# Side-chain swaps in a minibinder for a Spirosoma TonB family protein

A tyrosine sits next to the C-terminal leucine of this target, a TonB family protein from Spirosoma, offering both an aromatic face and a hydrogen-bonding hydroxyl. The surrounding site mixes loops, a short strand and a helical stretch rich in charged residues. The sequence shown may be just one domain of the protein.

Target: MKTLILSLVAVALSMGQIHAQTLNDDHTFGEVVSKSIRYPELAHQQQKVSEAYVNFKVDAQGKITNMVILNASHVDKSFQQEINRVWQQLPPQSQKYQGDYVLPLSFVLDAKDKIKRAESDASILRQKSGQYTLLKEMVITGYL

Starting binder, a 92-residue helical minibinder: MFERVFELARNGRADEAFELLRDRIKEIFRAGEPSEAQFDEIERALERFIGLLRAAVEEEPSDDIEEYININLNRLGHVEDARARARARRAA

All structures and binding effects here are computed, and only experiments could confirm them.

At the start, the binder's fourth helix supplies most of the interface. Its Leu73 lies against target Glu31, Ser34 and Lys35, its Asn74 hydrogen-bonds to the target backbone, and its Glu80 and Asp81 pair with target Lys35 and Arg38. Each step applies one or more swaps to the reference, meaning the best design so far, and is compared with it.

## Step 1: R10D + E67L + N74S

R10D + E67L + N74S is expected to hurt binding. The model no longer places the binder with confidence. In the reference, binder Arg10 has no steady target contact, Glu67 only grazes target Val139, and Asn74 hydrogen-bonds to the backbone of target Ser34 and Ile37. Serine may be too short to make those bonds, though three simultaneous swaps leave the cause open.

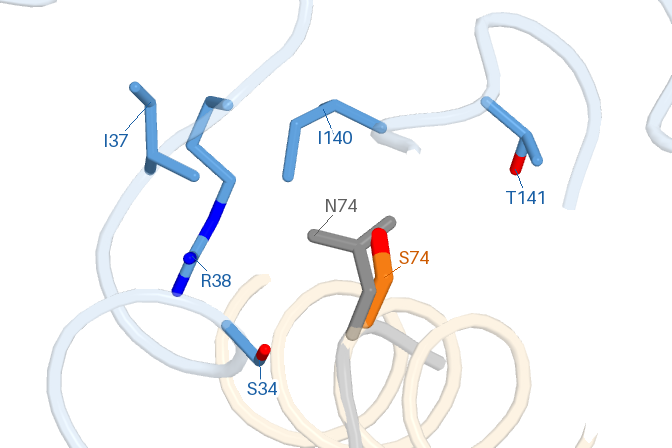
N74S beside target Ser34, Ile37 and Arg38, with the old side chain gray, the new one orange and target residues blue. Here and below, any dashes link polar atoms that lie close in one sampled model; the text counts only contacts that most of the models share.

## Step 2: L52M + R54K + G77Y

With L52M + R54K + G77Y, predicted binding is reduced. No reliable pose emerges. Binder Leu52 hardly meets the target, but Arg54 forms a salt bridge with target Glu31, and the backbone of Gly77 hydrogen-bonds to target Arg38. Lysine keeps the charge, so crowding by a tyrosine at that close approach is a plausible but untested cause.

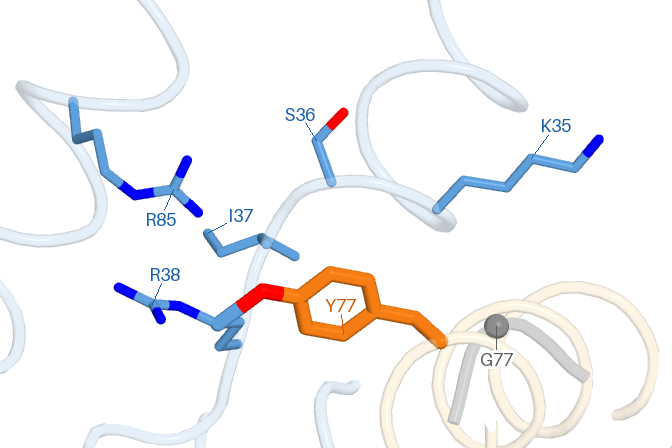
G77Y near target Lys35, Ser36, Ile37 and Arg38.

## Step 3: N70H + I71Q

The N70H + I71Q design is predicted to bind far more tightly. The pose shifts, and two marginal positions on the fourth helix engage. Where Asn70 only brushed target Ser34 and Met138, His70 rests against target Gly30 and Ser34, whose small size probably leaves room for a flat ring. Gln71 hydrogen-bonds to target Tyr143 and the backbone of Val139, which the isoleucine side chain cannot do. Both swaps enter the reference.

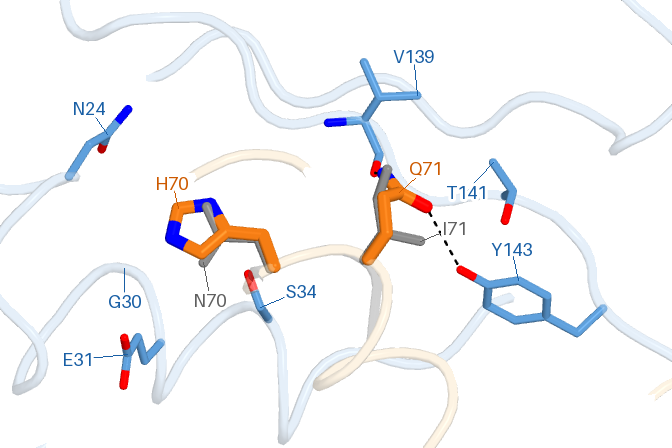
N70H + I71Q with target Gly30, Ser34, Val139 and Tyr143, the old binder laid onto the new pose.

## Step 4: E80F

E80F comes out far behind in the prediction. Binder Glu80 forms a salt bridge with target Lys35, and with phenylalanine in its place the docking becomes uncertain. A bulky, uncharged ring seems a poor substitute for a carboxylate facing this basic patch.

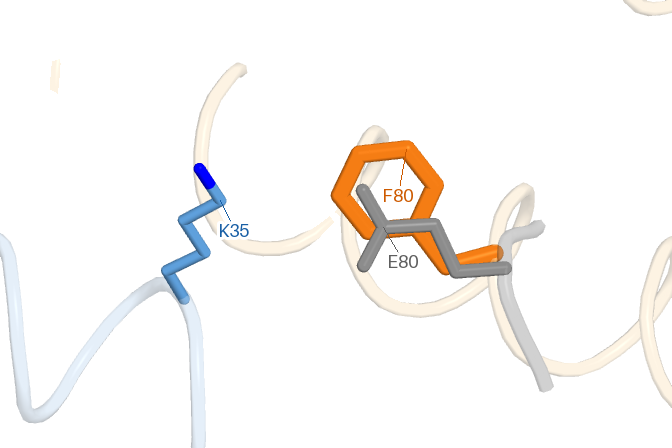
E80F next to target Lys35.

## Step 5: H70D

H70D is expected to hurt badly. The binder loses the ring that lies on target Gly30 and Ser34, and no convincing pose remains. Aspartate covers less surface and brings a negative charge near target Glu31, either of which could contribute.

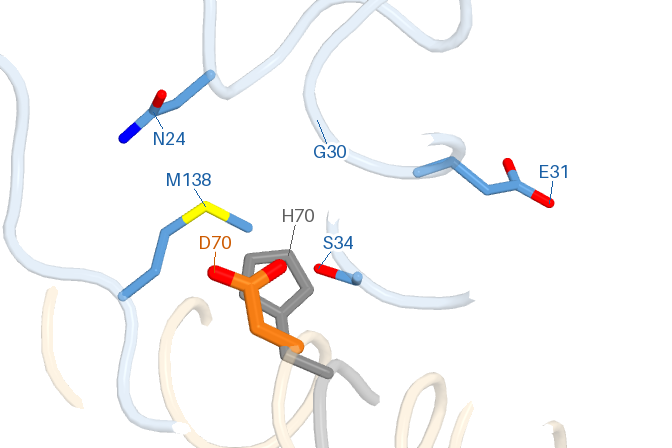
H70D among target Asn24, Gly30, Glu31 and Ser34.

## Step 6: E60S + N74D + D81S

Predicted binding falls sharply with E60S + N74D + D81S. The complex cannot be modelled confidently. Binder Glu60 has no lasting target contact, but Asn74 bonds to the backbone of target Ser34 and Ile37 and touches Tyr143, while Asp81 pairs with target Arg38. Aspartate lacks asparagine's hydrogen-bond donor, and serine cannot form a salt bridge, so either loss could be responsible.

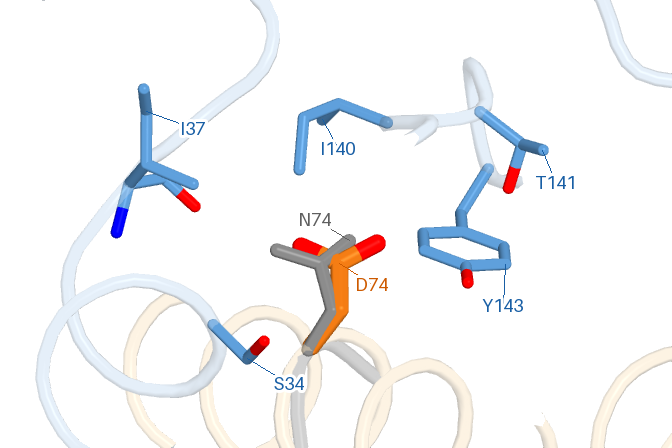
N74D near target Ser34, Ile37 and Tyr143, the variant laid onto the earlier design's pose.

## Step 7: H70N

The reversal H70N is predicted to bind much more weakly. Asn70 hydrogen-bonds to target Ser34 but does not reproduce the histidine's packing. Farther along the helix, binder His78 loses its bond to the backbone of target Tyr39, and Asp81 stops resting on target Arg38. Since Gln71 is still present, this isolates His70 as important to the step 3 design.

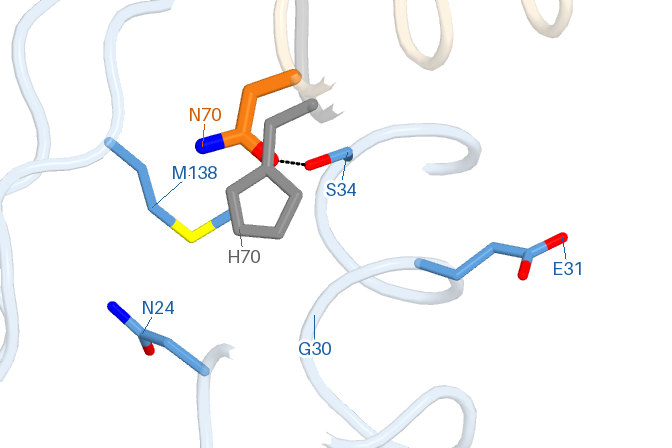
H70N with target Gly30, Glu31, Ser34 and Met138.

## Step 8: L73T + N74S

L73T + N74S lands far behind the reference in the prediction. The binder finds no dependable placement. Its Leu73 had covered target Glu31, Ser34 and Lys35, and its Asn74 had held the adjacent target backbone. Shortening both probably weakens the middle of the interface, and threonine is also a poorer helix former than leucine. The two effects cannot be separated.

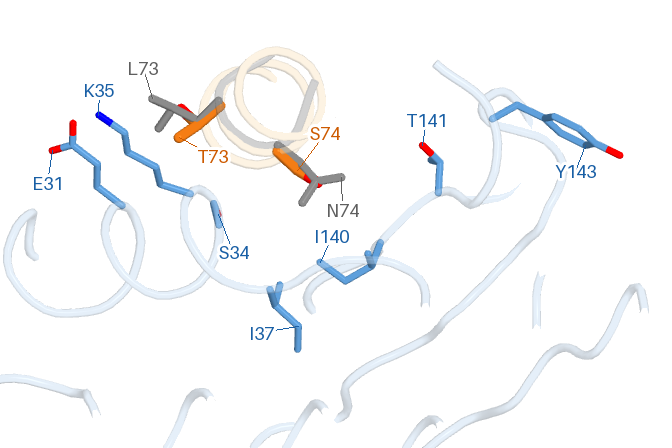
L73T + N74S facing target Glu31, Ser34, Lys35 and Ile37.

## Step 9: S62D + N72S + H78S

Predicted binding is improved by S62D + N72S + H78S. Binder positions 62 and 72 make no steady target contact before or after. His78 had touched target Arg38 and Tyr143 and bonded to the backbone of Tyr39, whereas Ser78 lies against target Leu144.

Meanwhile, binder His70 gains hydrogen bonds to target Asp25, Ser34 and the backbone of Asn24, although Asp81 loses its packing on target Arg38. A smaller residue at 78 may let the helix settle better, but no single swap can be credited. All three are carried forward.

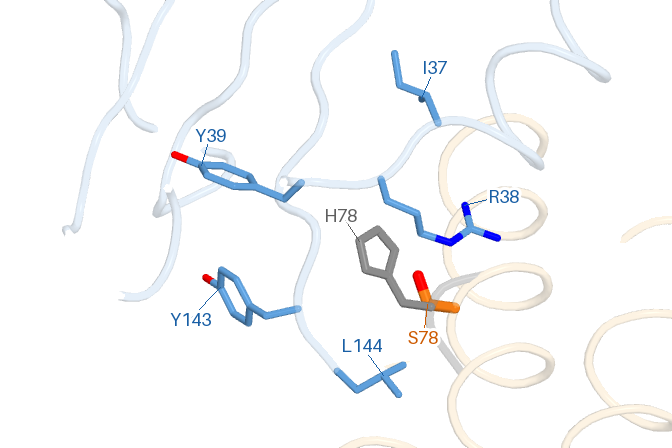
H78S near target Arg38, Tyr39, Tyr143 and Leu144.

## Step 10: R54M + H70Y

R54M + H70Y is expected to do considerable harm. The pose is no longer trustworthy. Methionine cannot keep binder Arg54's salt bridge to target Glu31. Tyrosine is aromatic like His70, but it is longer and lacks the ring nitrogens available for bonding to target Asn24, Asp25 and Ser34. Either change could account for the drop.

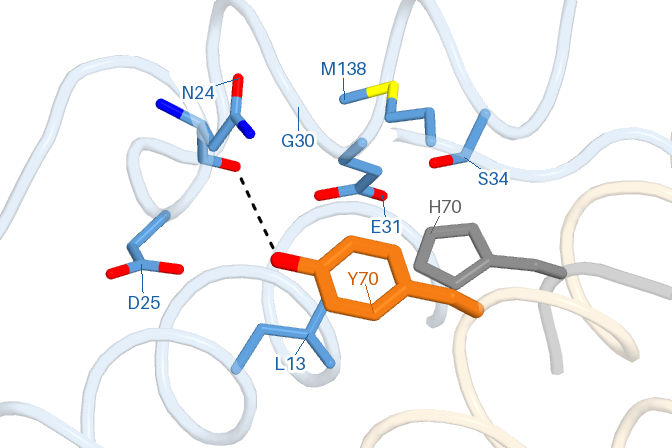
H70Y among target Asn24, Asp25, Gly30 and Ser34.

## Step 11: V79L

Predicted binding is greatly reduced by V79L. Both valine and leucine make only glancing contact with target Leu144, so the local contacts do not explain the result. Elsewhere, binder His70 loses its hydrogen bonds to target Asp25 and Ser34, while new packing appears, including binder Asn74 on target Ile140 and binder Arg75 on Leu144. The larger side chain may nudge the helix indirectly.

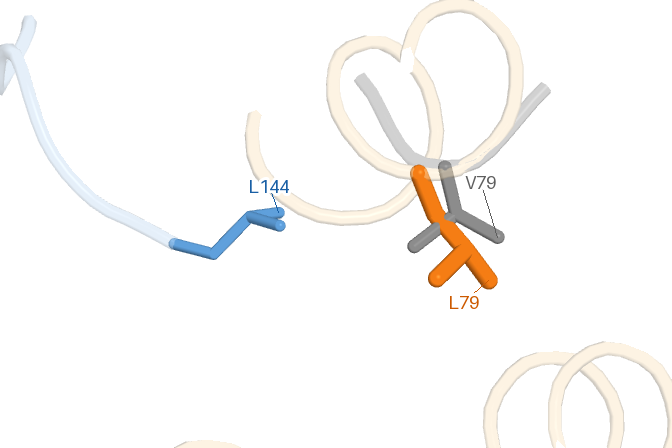
V79L beside target Leu144.

## Step 12: K26D

K26D comes out ahead in the prediction. Lys26, on the binder's second helix, had lain against target Leu144. Asp26 instead hydrogen-bonds to target Tyr143, and the pose shifts: binder Phe29 moves from Leu144 to Tyr143, and binder Arg30 gains a salt bridge to target Asp110.

These gains apparently outweigh the loss of binder His70's bond to target Asp25 and two new like-charge approaches, binder Asp26 to target Asp110 and binder Arg30 to target Lys112. The reference now includes K26D.

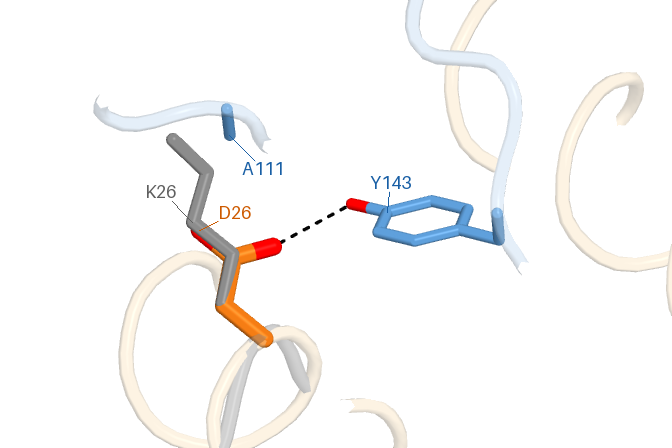
K26D with target Ala111 and Tyr143, the old binder laid onto the new pose.

## Step 13: R85F

With R85F, the binder is predicted to bind far more weakly. Its position on the target becomes unclear. Binder Arg85 forms a salt bridge with target Glu41, lies against His44 and hydrogen-bonds to the backbone of Tyr143. Phenylalanine could supply packing but neither polar interaction, which probably explains the loss.

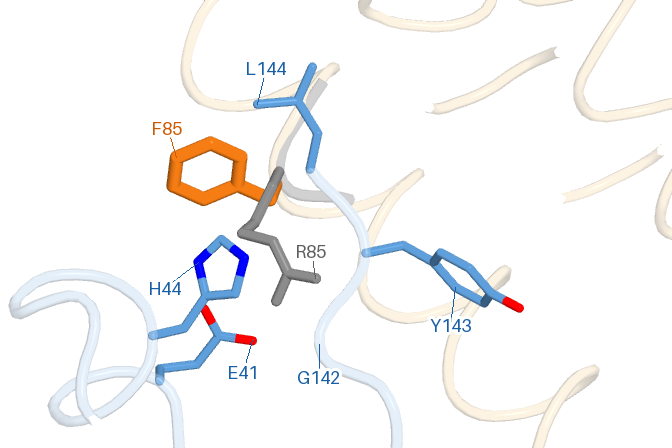
R85F near target Glu41, His44 and Tyr143, the variant laid onto the earlier design's pose.

## Step 14: F29W + H70T + G77D

The prediction puts F29W + H70T + G77D well behind, by a large margin. Binder Trp29 still lies on target Tyr143, and Asp77 adds a salt bridge to target Arg38. Thr70, however, only skims the patch where His70 bonded to target Asn24 and covered Asp25, Gly30 and Glu31. The links from binder Asp26 to target Tyr143 and binder Arg30 to target Asp110 also disappear. Losing the histidine is a likely contributor, given steps 5 and 7.

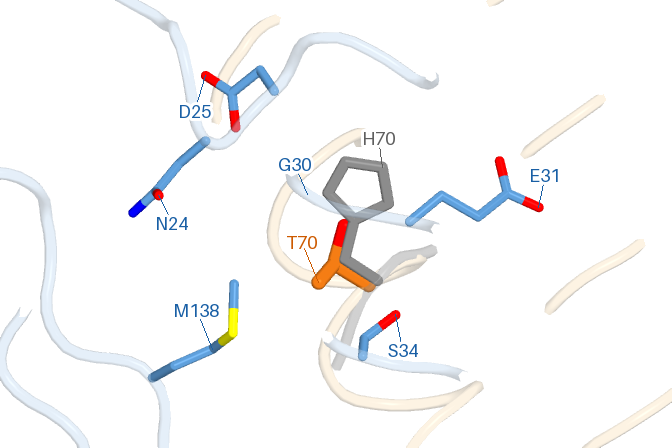
H70T with target Asn24, Asp25, Gly30 and Glu31.

## Step 15: R75M

R75M is expected to hurt severely. Binder Arg75 both lies against target Tyr143 and hydrogen-bonds to it, whereas methionine hardly reaches it. The pose shifts, binder Phe29 again touches target Leu144, and binder Asp63 and His70 lose their packing on target Asp25. A long side chain alone seems insufficient without the guanidinium group.

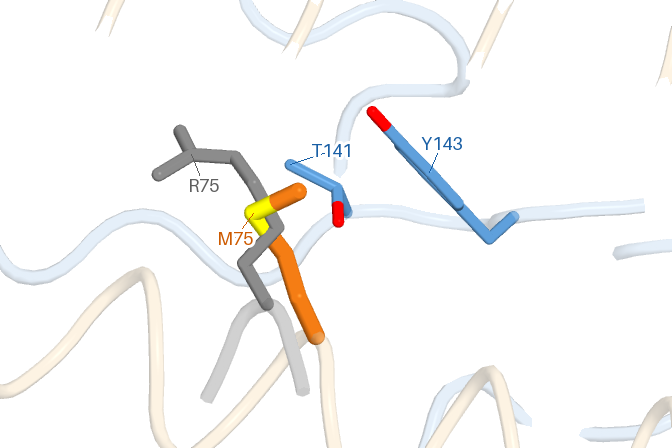
R75M beside target Thr141 and Tyr143.

## Step 16: R54Y

Predicted binding is essentially unchanged by R54Y. Binder Arg54 pairs with target Glu31 but also sits near the like-charged target Lys35. Tyrosine keeps a hydrogen bond to Glu31 without that repulsion, and binder His70 gains a bond to the Glu31 backbone. The gains and losses may cancel, and the reference keeps its arginine.

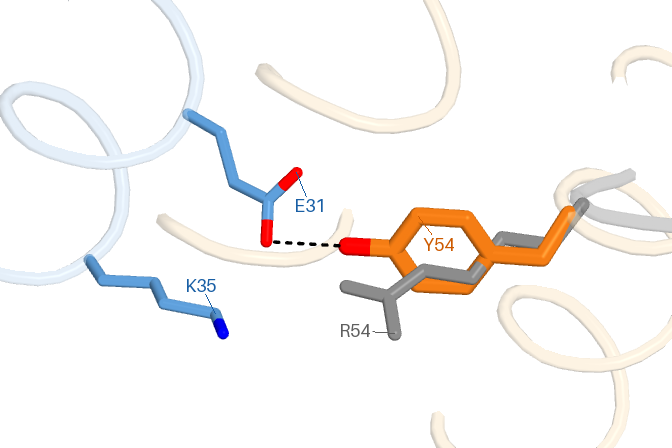
R54Y facing target Glu31 and Lys35.

## Step 17: D26K + E66S + S78N

D26K + E66S + S78N is predicted to bind more weakly. The pose shifts and largely undoes the rearrangement of step 12: binder Lys26 and Phe29 touch target Leu144, and the salt bridge from binder Arg30 to target Asp110 is lost. Asn78 lies against target Arg38 and Tyr143 but lacks Ser78's bond to the backbone of Thr141. Position 66 stays marginal. Binder His70 regains bonds to target Asp25 and Ser34, apparently without making up the difference. The result fits a preference for Asp26, although that swap is not isolated here.

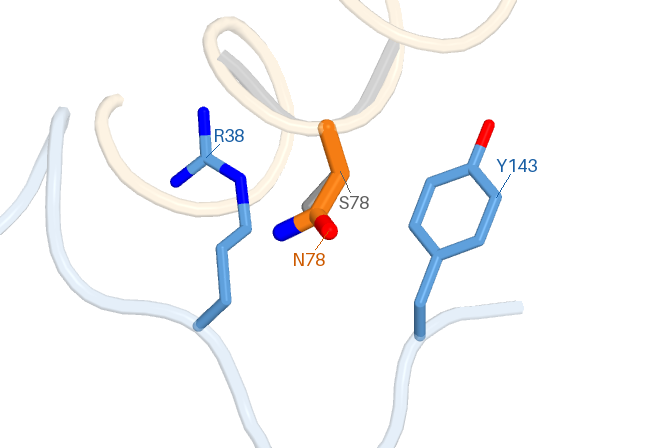
S78N with target Arg38 and Tyr143, the old binder laid onto the new pose.

## The resulting design

The best design is the one from step 12, carrying K26D + S62D + N70H + I71Q + N72S + H78S. It is predicted to bind far more tightly than the starting binder, and its interface is modelled with confidence.

Sequence: MFERVFELARNGRADEAFELLRDRIDEIFRAGEPSEAQFDEIERALERFIGLLRAAVEEEPDDDIEEYIHQSLNRLGSVEDARARARARRAA

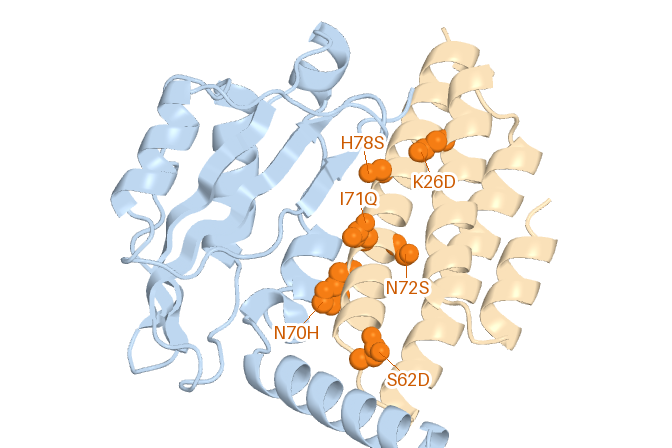
The whole final complex, with the target pale blue, the binder pale orange and the side chains that differ from the start as orange spheres.

## What this target wants from a binder

The predictions favor a helix that spans the target's Gly30 to Arg38 stretch and helps to surround Tyr143. At binder position 70 they favor histidine, a compact ring that both packs and hydrogen-bonds. Aspartate and asparagine each fare much worse alone, as do tyrosine and threonine in combinations. Leu73 and Asn74 supply packing and backbone hydrogen bonds beside it and look worth keeping, although neither is changed in isolation.

Around target Tyr143, the modelled interface combines hydrogen bonds from binder Asp26, Arg75 and Arg85 with packing by Phe29, Ser78, Val79 and Ala82. It favors valine over leucine at 79 and, less certainly, a small polar residue at 78.

Complementary charges complete the predicted interface: binder Glu80 and Asp81 with target Arg38, Arg85 with target Glu41, Arg30 with target Asp110, and Glu67 with target Lys136. Binder position 54 accepts either arginine or tyrosine as a partner for target Glu31. The clearest thing to avoid is trading an engaged charged side chain for a hydrophobic one, since doing so at binder position 75, 80 or 85 sharply reduces predicted binding.